Designing a minibinder against a bacterial ABM domain-containing protein

The chemical problem at this site is to cover a mixed surface, where nonpolar side chains and exposed backbone lie among charged lysines and glutamates, across helix, loop and strand. The starting binder is a 93-residue protein with three helices.

Target sequence: MFARFTIVQMKMDKMDEAIKLYEDSVVPGAKSQKGFCGIYLFTDRKTGKGYSISLWDSEEDAVANEQSGYYKEQVGKFAEHFSAPPVQEGYEVSVKA

Starting binder: MSPLERRIRELRIELRELLAEERRIPPGDRRPLRYVRYQIYFVRYVIARLEPKLPDGQKEEQRRRLEQASEDFFAYHELYFREEAEDRARRAQ

Here is the predicted structure of the unmutated complex.
Amino acid sequence: MFARFTIVQMKMDKMDEAIKLYEDSVVPGAKSQKGFCGIYLFTDRKTGKGYSISLWDSEEDAVANEQSGYYKEQVGKFAEHFSAPPVQEGYEVSVKA
Amino acid sequence: MSPLERRIRELRIELRELLAEERRIPPGDRRPLRYVRYQIYFVRYVIARLEPKLPDGQKEEQRRRLEQASEDFFAYHELYFREEAEDRARRAQ
Repeated sequence: MFARFTIVQMKMDKMDEAIKLYEDSVVPGAKSQKGFCGIYLFTDRKTGKGYSISLWDSEEDAVANEQSGYYKEQVGKFAEHFSAPPVQEGYEVSVKA
Repeated sequence: MSPLERRIRELRIELRELLAEERRIPPGDRRPLRYVRYQIYFVRYVIARLEPKLPDGQKEEQRRRLEQASEDFFAYHELYFREEAEDRARRAQ
């Protein structure tokens, strides 16, 4: 199991819009992808920082999703809500409870 | 000035400041230089997404600018994280 972190800095006045857009666009789109296991959005309203963490059966499945055009489409919808470019990291899920 | 016009002006100011910062970073400071360039591509991409929403936009030219800015940003995004991963691996050895 593989975790993809997309770390973002959101404009403070756009956070509610960004959270709604995530629920309405990112979540349904991710659910339709091969190997999808789950997704979470974490936010800190004091700073505008957010973590989108998606879980996949394998790193290959996460990469295939990113290279399918899905990632570009979603980043495009959020570009106006971000105050900095997104940062991606990837990790093996070593323990799940 | 409309909220959209103000936002674009602010982004253009930010872009100018980032370009000045890029010029001040020594070429040997690879990681800071790489990040400021990533920010430059991102700000250009955001401007290109917002400009077509102005009432007097030139649709075809702005579409071409958006396509180019999108290609540039996402190509650099891929390069940025590949080079960050390579640098991390090199330091771990």

All structures and binding effects described here come from computation, and none has been measured. Each candidate carries one mutation and is compared with the parent, the best design so far.

1. Problem: What does Y35W, a larger ring in the binder's second helix, do to binding? Solution: It is predicted to be damaging. Y35 has no steady contact, whereas tryptophan reaches target P85 and V87. However, binder H77 loses its hydrogen bond and packing with target Y71, and bonds to Q88 instead. The new contacts may not repay that disturbance, and Y35 stays.

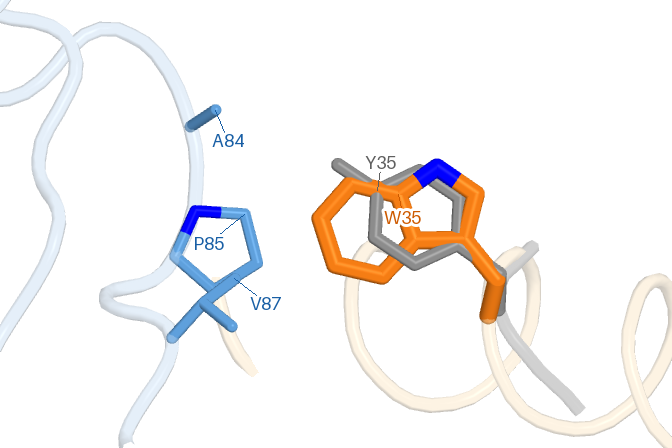
Y35W is shown with target A84, P85 and V87, with the old side chain gray, the new one orange and target residues blue. The close-ups each come from a single predicted structure, whose polar contacts are dashed; only those that persist from model to model count as bonds in the text.

2. Problem: How does Q58R, which adds a positive charge to a binder loop, fare? Solution: It is predicted to be tolerated. Neither side chain engages the target steadily, and a new contact between binder F73 and target P85 brings no clear gain. The parent is unchanged.

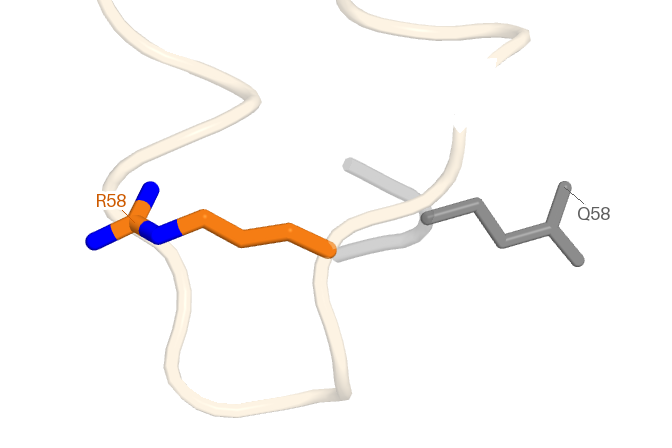
Q58R is shown with no target residue near enough to draw.

3. Problem: What follows from K53H in the binder's second helix? Solution: The modelled interaction gets weaker. K53 forms a salt bridge with target E80, while histidine makes no lasting contact. Shorter and mostly neutral, it probably cannot replace that charge pairing, so lysine remains.

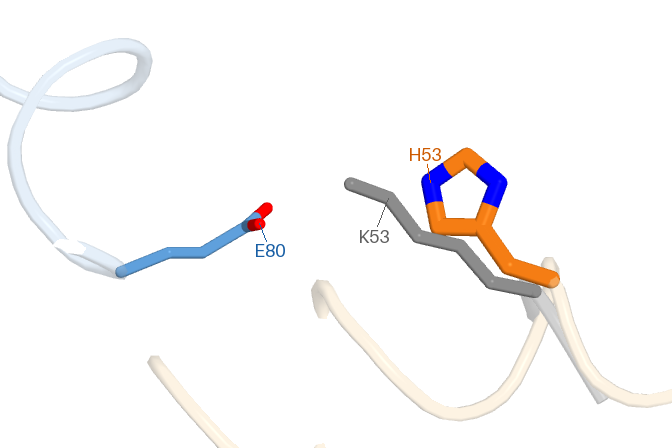
K53H is shown with target E80.

4. Problem: And K53L, a nonpolar residue at the same position? Solution: This is predicted to impair binding severely. The candidate has no reliable bound arrangement, so its contacts cannot be read. Both replacements remove the positive partner of target E80, which suggests that the salt bridge helps locate the binder. K53 stays.

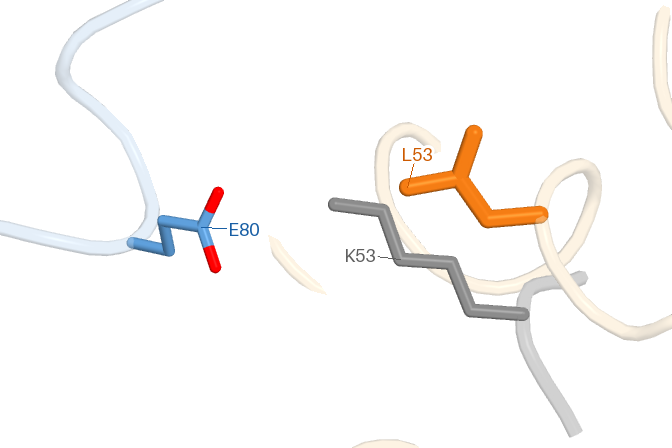
K53L is shown with target E80.

5. Problem: What happens when E78L removes a negative charge from the binder's third helix? Solution: Predicted binding is about the same. Neither residue holds a target contact. Elsewhere, binder R7 gains a hydrogen bond to the backbone of target F82, and binder F42 and Y45 meet target P86 and G76, respectively. These additions bring no evident benefit, and the mutation is not kept.

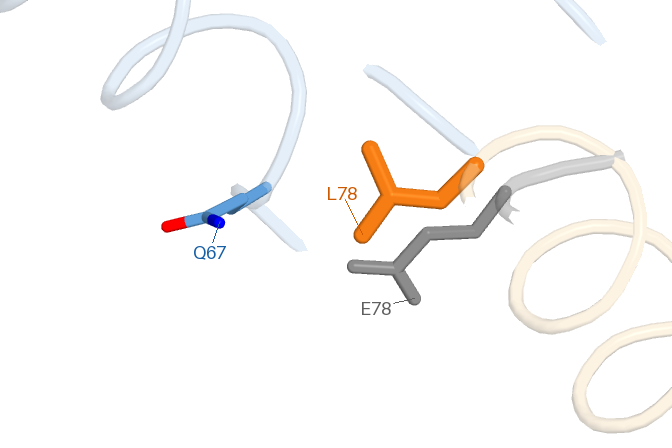
E78L is shown with target Q67.

6. Problem: How does R7M in the binder's first helix affect the complex? Solution: The candidate is expected to be a much weaker binder. R7 lies against target K11 despite their like charges, while methionine only grazes K11 and K14. Removing an apparent repulsion is therefore no guarantee of improvement. Arginine may supply useful packing or a charge that suits the wider surface, and it is retained.

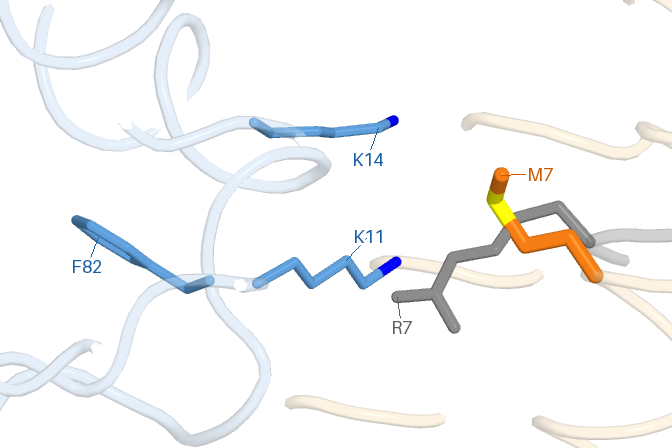
R7M is shown with target K11, K14 and F82.

7. Problem: What comes of F42L, an aromatic-to-aliphatic swap in the binder's second helix? Solution: It is predicted to diminish binding greatly. F42 rests against target F82, A84 and P85, and with leucine the placement of the binder becomes uncertain. This nonpolar loop probably needs the broad face of the ring, so F42 stays.

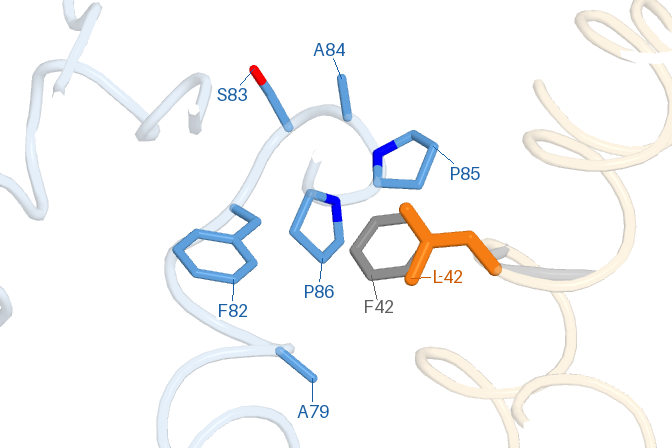
F42L, with the candidate laid onto the parent's pose, is shown with target A79, F82, S83, A84, P85 and P86.

8. Problem: What is the effect of E14Q, which neutralizes an acid in the binder's first helix? Solution: The change is predicted to be tolerated. Both residues merely brush target S83, so charge here seems to matter little. Binder R7 gains a hydrogen bond to the backbone of target E80, but the parent is not displaced.

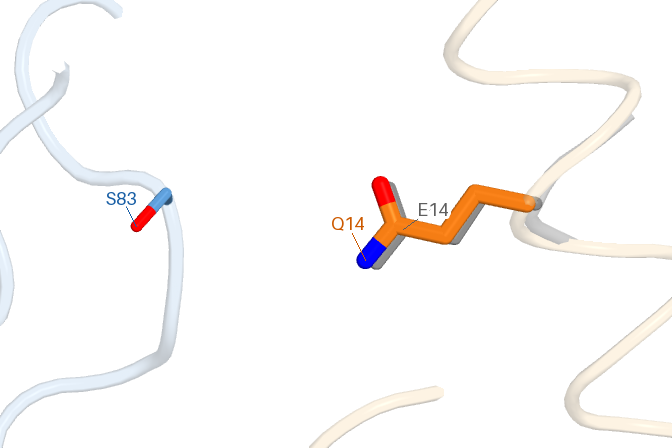
E14Q is shown with target S83.

9. Problem: What comes of Y38L, an aromatic-to-aliphatic swap in the binder's second helix? Solution: It is predicted to improve binding. Leucine keeps tyrosine's contact with target P85 but gives up its hydrogen bond to the P86 backbone. Binder H77 now bonds to that backbone, binder F42 reaches P86 and binder F73 meets P85, although binder F81 leaves target V87. The smaller residue may let its neighbours settle around the two prolines. This candidate becomes the parent.

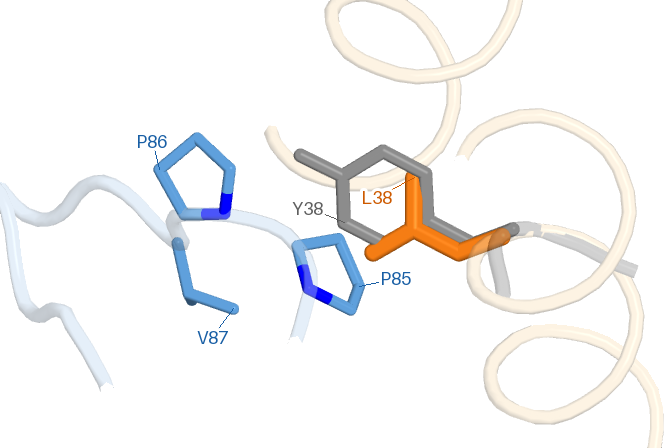
Y38L is shown with target P85, P86 and V87.

10. Problem: How does the binder respond to R7K? Solution: The modelled interaction holds level. R7 sits near target K11, whereas lysine sits near target K14 and forms a salt bridge with E80. Binder F73 also gains contact with target P86. Since lysine substitutes where methionine does not, positive charge is plausibly the useful feature. The parent keeps R7.

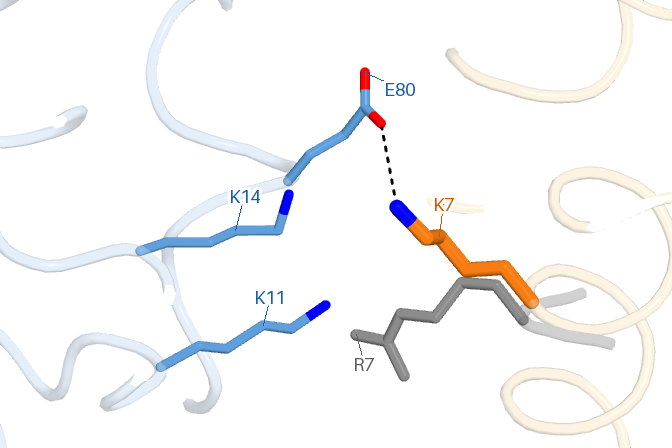
R7K is shown with target K11, K14 and E80.

11. Problem: What does S70Q, a longer polar residue in the binder's third helix, do? Solution: Predicted binding hardly changes. Serine only skims target K72, while glutamine lies against it, and binder F73 again reaches target P86. The extra contact appears to be worth little, and S70 stays.

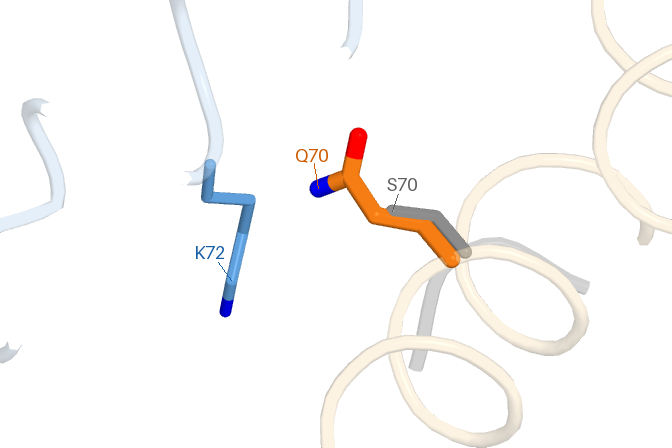
S70Q is shown with target K72.

12. Problem: What about the shorter amide, S70N? Solution: It is predicted to be tolerated. Asparagine lacks even serine's light touch on target K72. With three polar residues performing alike, this position seems peripheral, and the parent stands.

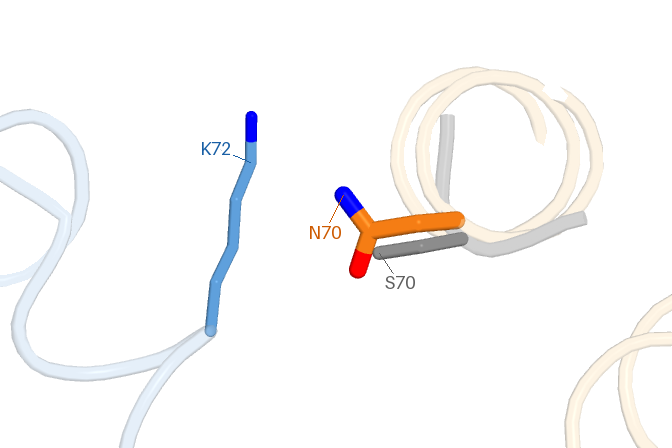
S70N is shown with target K72.

13. Problem: What results from Q39M, which makes the binder's second helix less polar? Solution: The modelled interaction gets much weaker. Methionine touches target P85 just as glutamine does, but binder F42 loses target P86 and binder Y80 loses target V87. The amide may help hold the surrounding geometry, though its own contacts do not show how. Q39 remains.

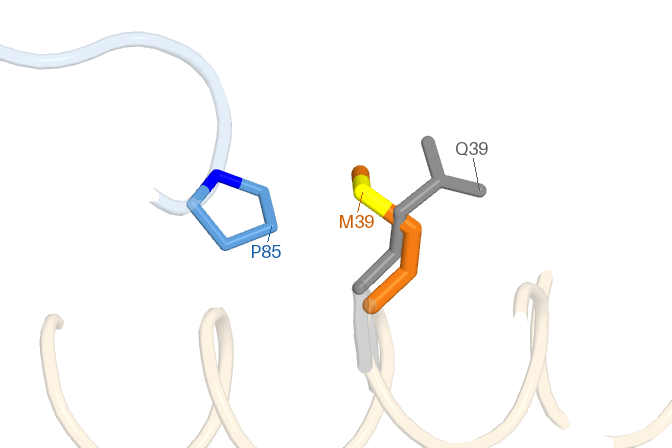
Q39M is shown with target P85.

14. Problem: How does F81Y, adding a hydroxyl in the binder's third helix, fare? Solution: It is predicted to be tolerated. In the current parent, F81 lies against target R4, Q88 and E89. Tyrosine keeps these and adds G90, while binder F73 picks up target P86. The hydroxyl forms no hydrogen bond with the target, which may explain the lack of gain. The mutation is not adopted.

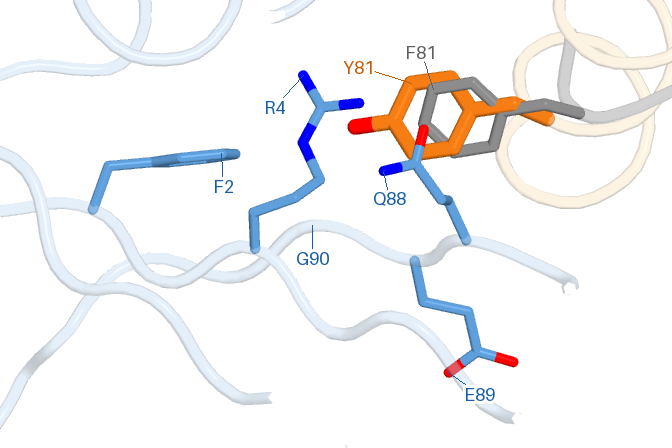
F81Y is shown with target F2, R4, Q88, E89 and G90.

15. Problem: How does Y80F, removing a hydroxyl next door, fare? Solution: It is predicted to be very damaging. Y80 leans on target V87, but phenylalanine has no stable contact, and binder F42 loses target P86. No hydrogen bond from Y80 to the target is seen, so the hydroxyl may instead help position the ring. Y80 stays.

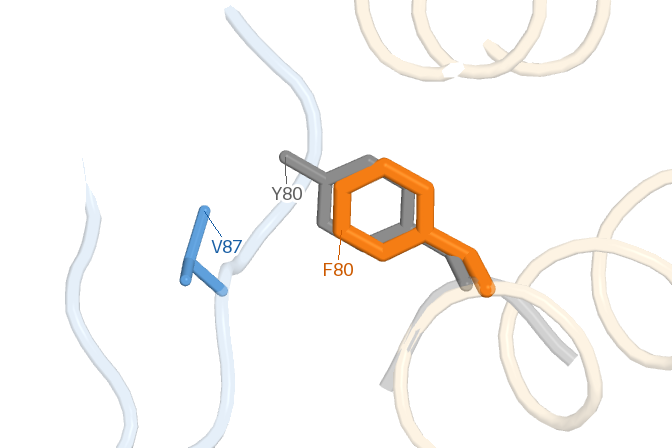
Y80F is shown with target V87.

16. Problem: What happens when F81N puts a small amide in place of a binder ring? Solution: It is predicted to boost binding. Asparagine gives up phenylalanine's contacts with target R4 and E89, but stays against Q88 and hydrogen-bonds to its backbone. Binder F73 also gains target P86. That contact accompanies neutral mutations too, so the backbone bond is the likelier cause: an amide suits an exposed strand. This candidate becomes the parent.

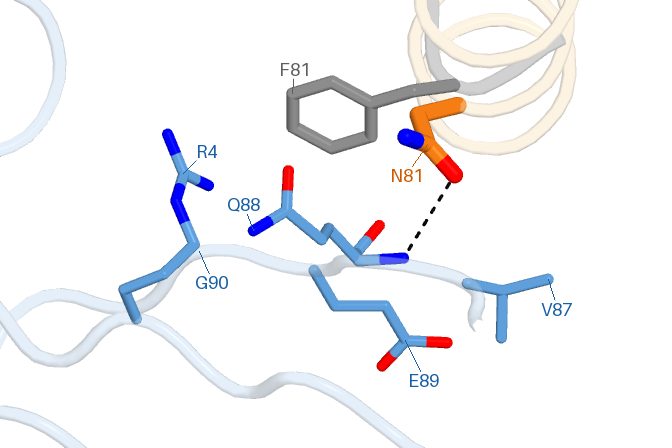
F81N is shown with target R4, V87, Q88, E89 and G90.

17. Problem: What does F74L do in the binder's third helix? Solution: The candidate is expected to be a weaker binder. F74 spans target Y71, K72 and V75, while leucine misses V75. A new contact between binder Y45 and target A79 apparently does not compensate for the poorer coverage of this helix. F74 is retained.

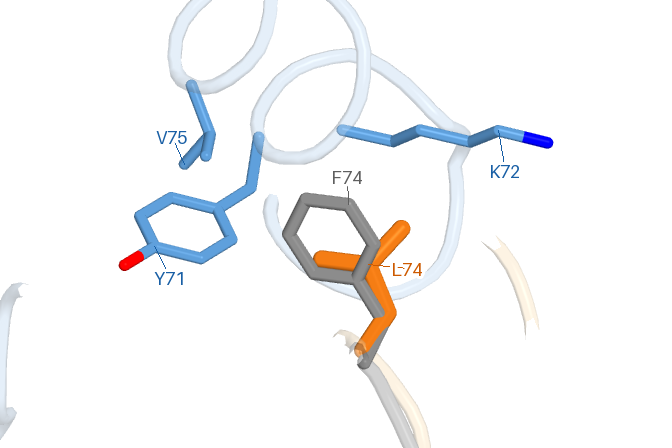
F74L is shown with target Y71, K72 and V75.

18. Problem: How does the binder fare with Y80H, a smaller polar ring? Solution: This is predicted to impair binding. Histidine preserves the contact with target V87, so the contacts alone do not explain the loss. It costs less than phenylalanine did, suggesting that both a polar group and tyrosine's reach matter. Y80 stays.

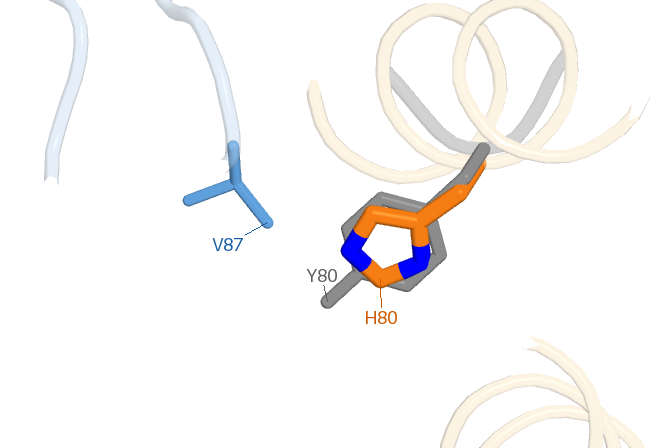
Y80H is shown with target V87.

The best design carries Y38L and F81N. It is predicted to bind far better than the starting binder, and its interface is modelled with confidence.

Final binder: MSPLERRIRELRIELRELLAEERRIPPGDRRPLRYVRLQIYFVRYVIARLEPKLPDGQKEEQRRRLEQASEDFFAYHELYNREEAEDRARRAQ

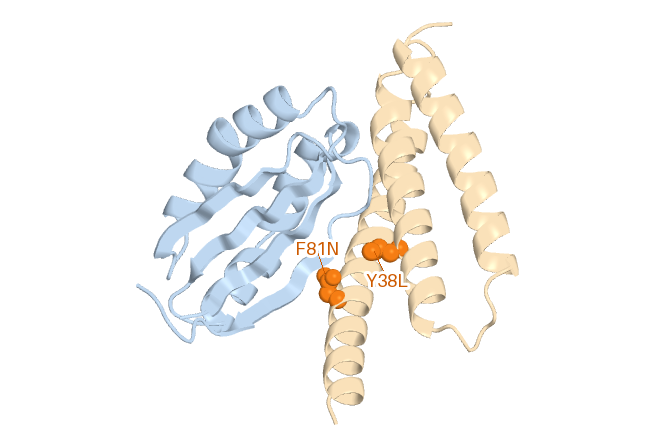
The final complex is shown with the target pale blue, the binder pale orange and the side chains that differ from the start as orange spheres.

The predictions favor a close fit around the target's F82 to P86 loop, with an aromatic ring at binder position 42, a compact leucine at 38 and glutamine at 39. Binder F73 and H77 also meet this loop, although neither is tested by mutation. Along the target's helical face, the preference is for phenylalanine at binder 74 to cover Y71, K72 and V75, and lysine at 53 to pair with E80. The target strand favors binder Y80 against V87 and a small amide at 81 to bond with the Q88 backbone. Binder position 7 does best with a positive charge, despite the target lysines nearby.

The predictions argue against shrinking the rings at binder 42 and 74, enlarging the ring at 35, or stripping charge or polarity from 7, 39, 53 and 80. The changes tried at binder 14, 58, 70 and 78 make little difference, and additional contacts alone are a poor guide to stronger predicted binding.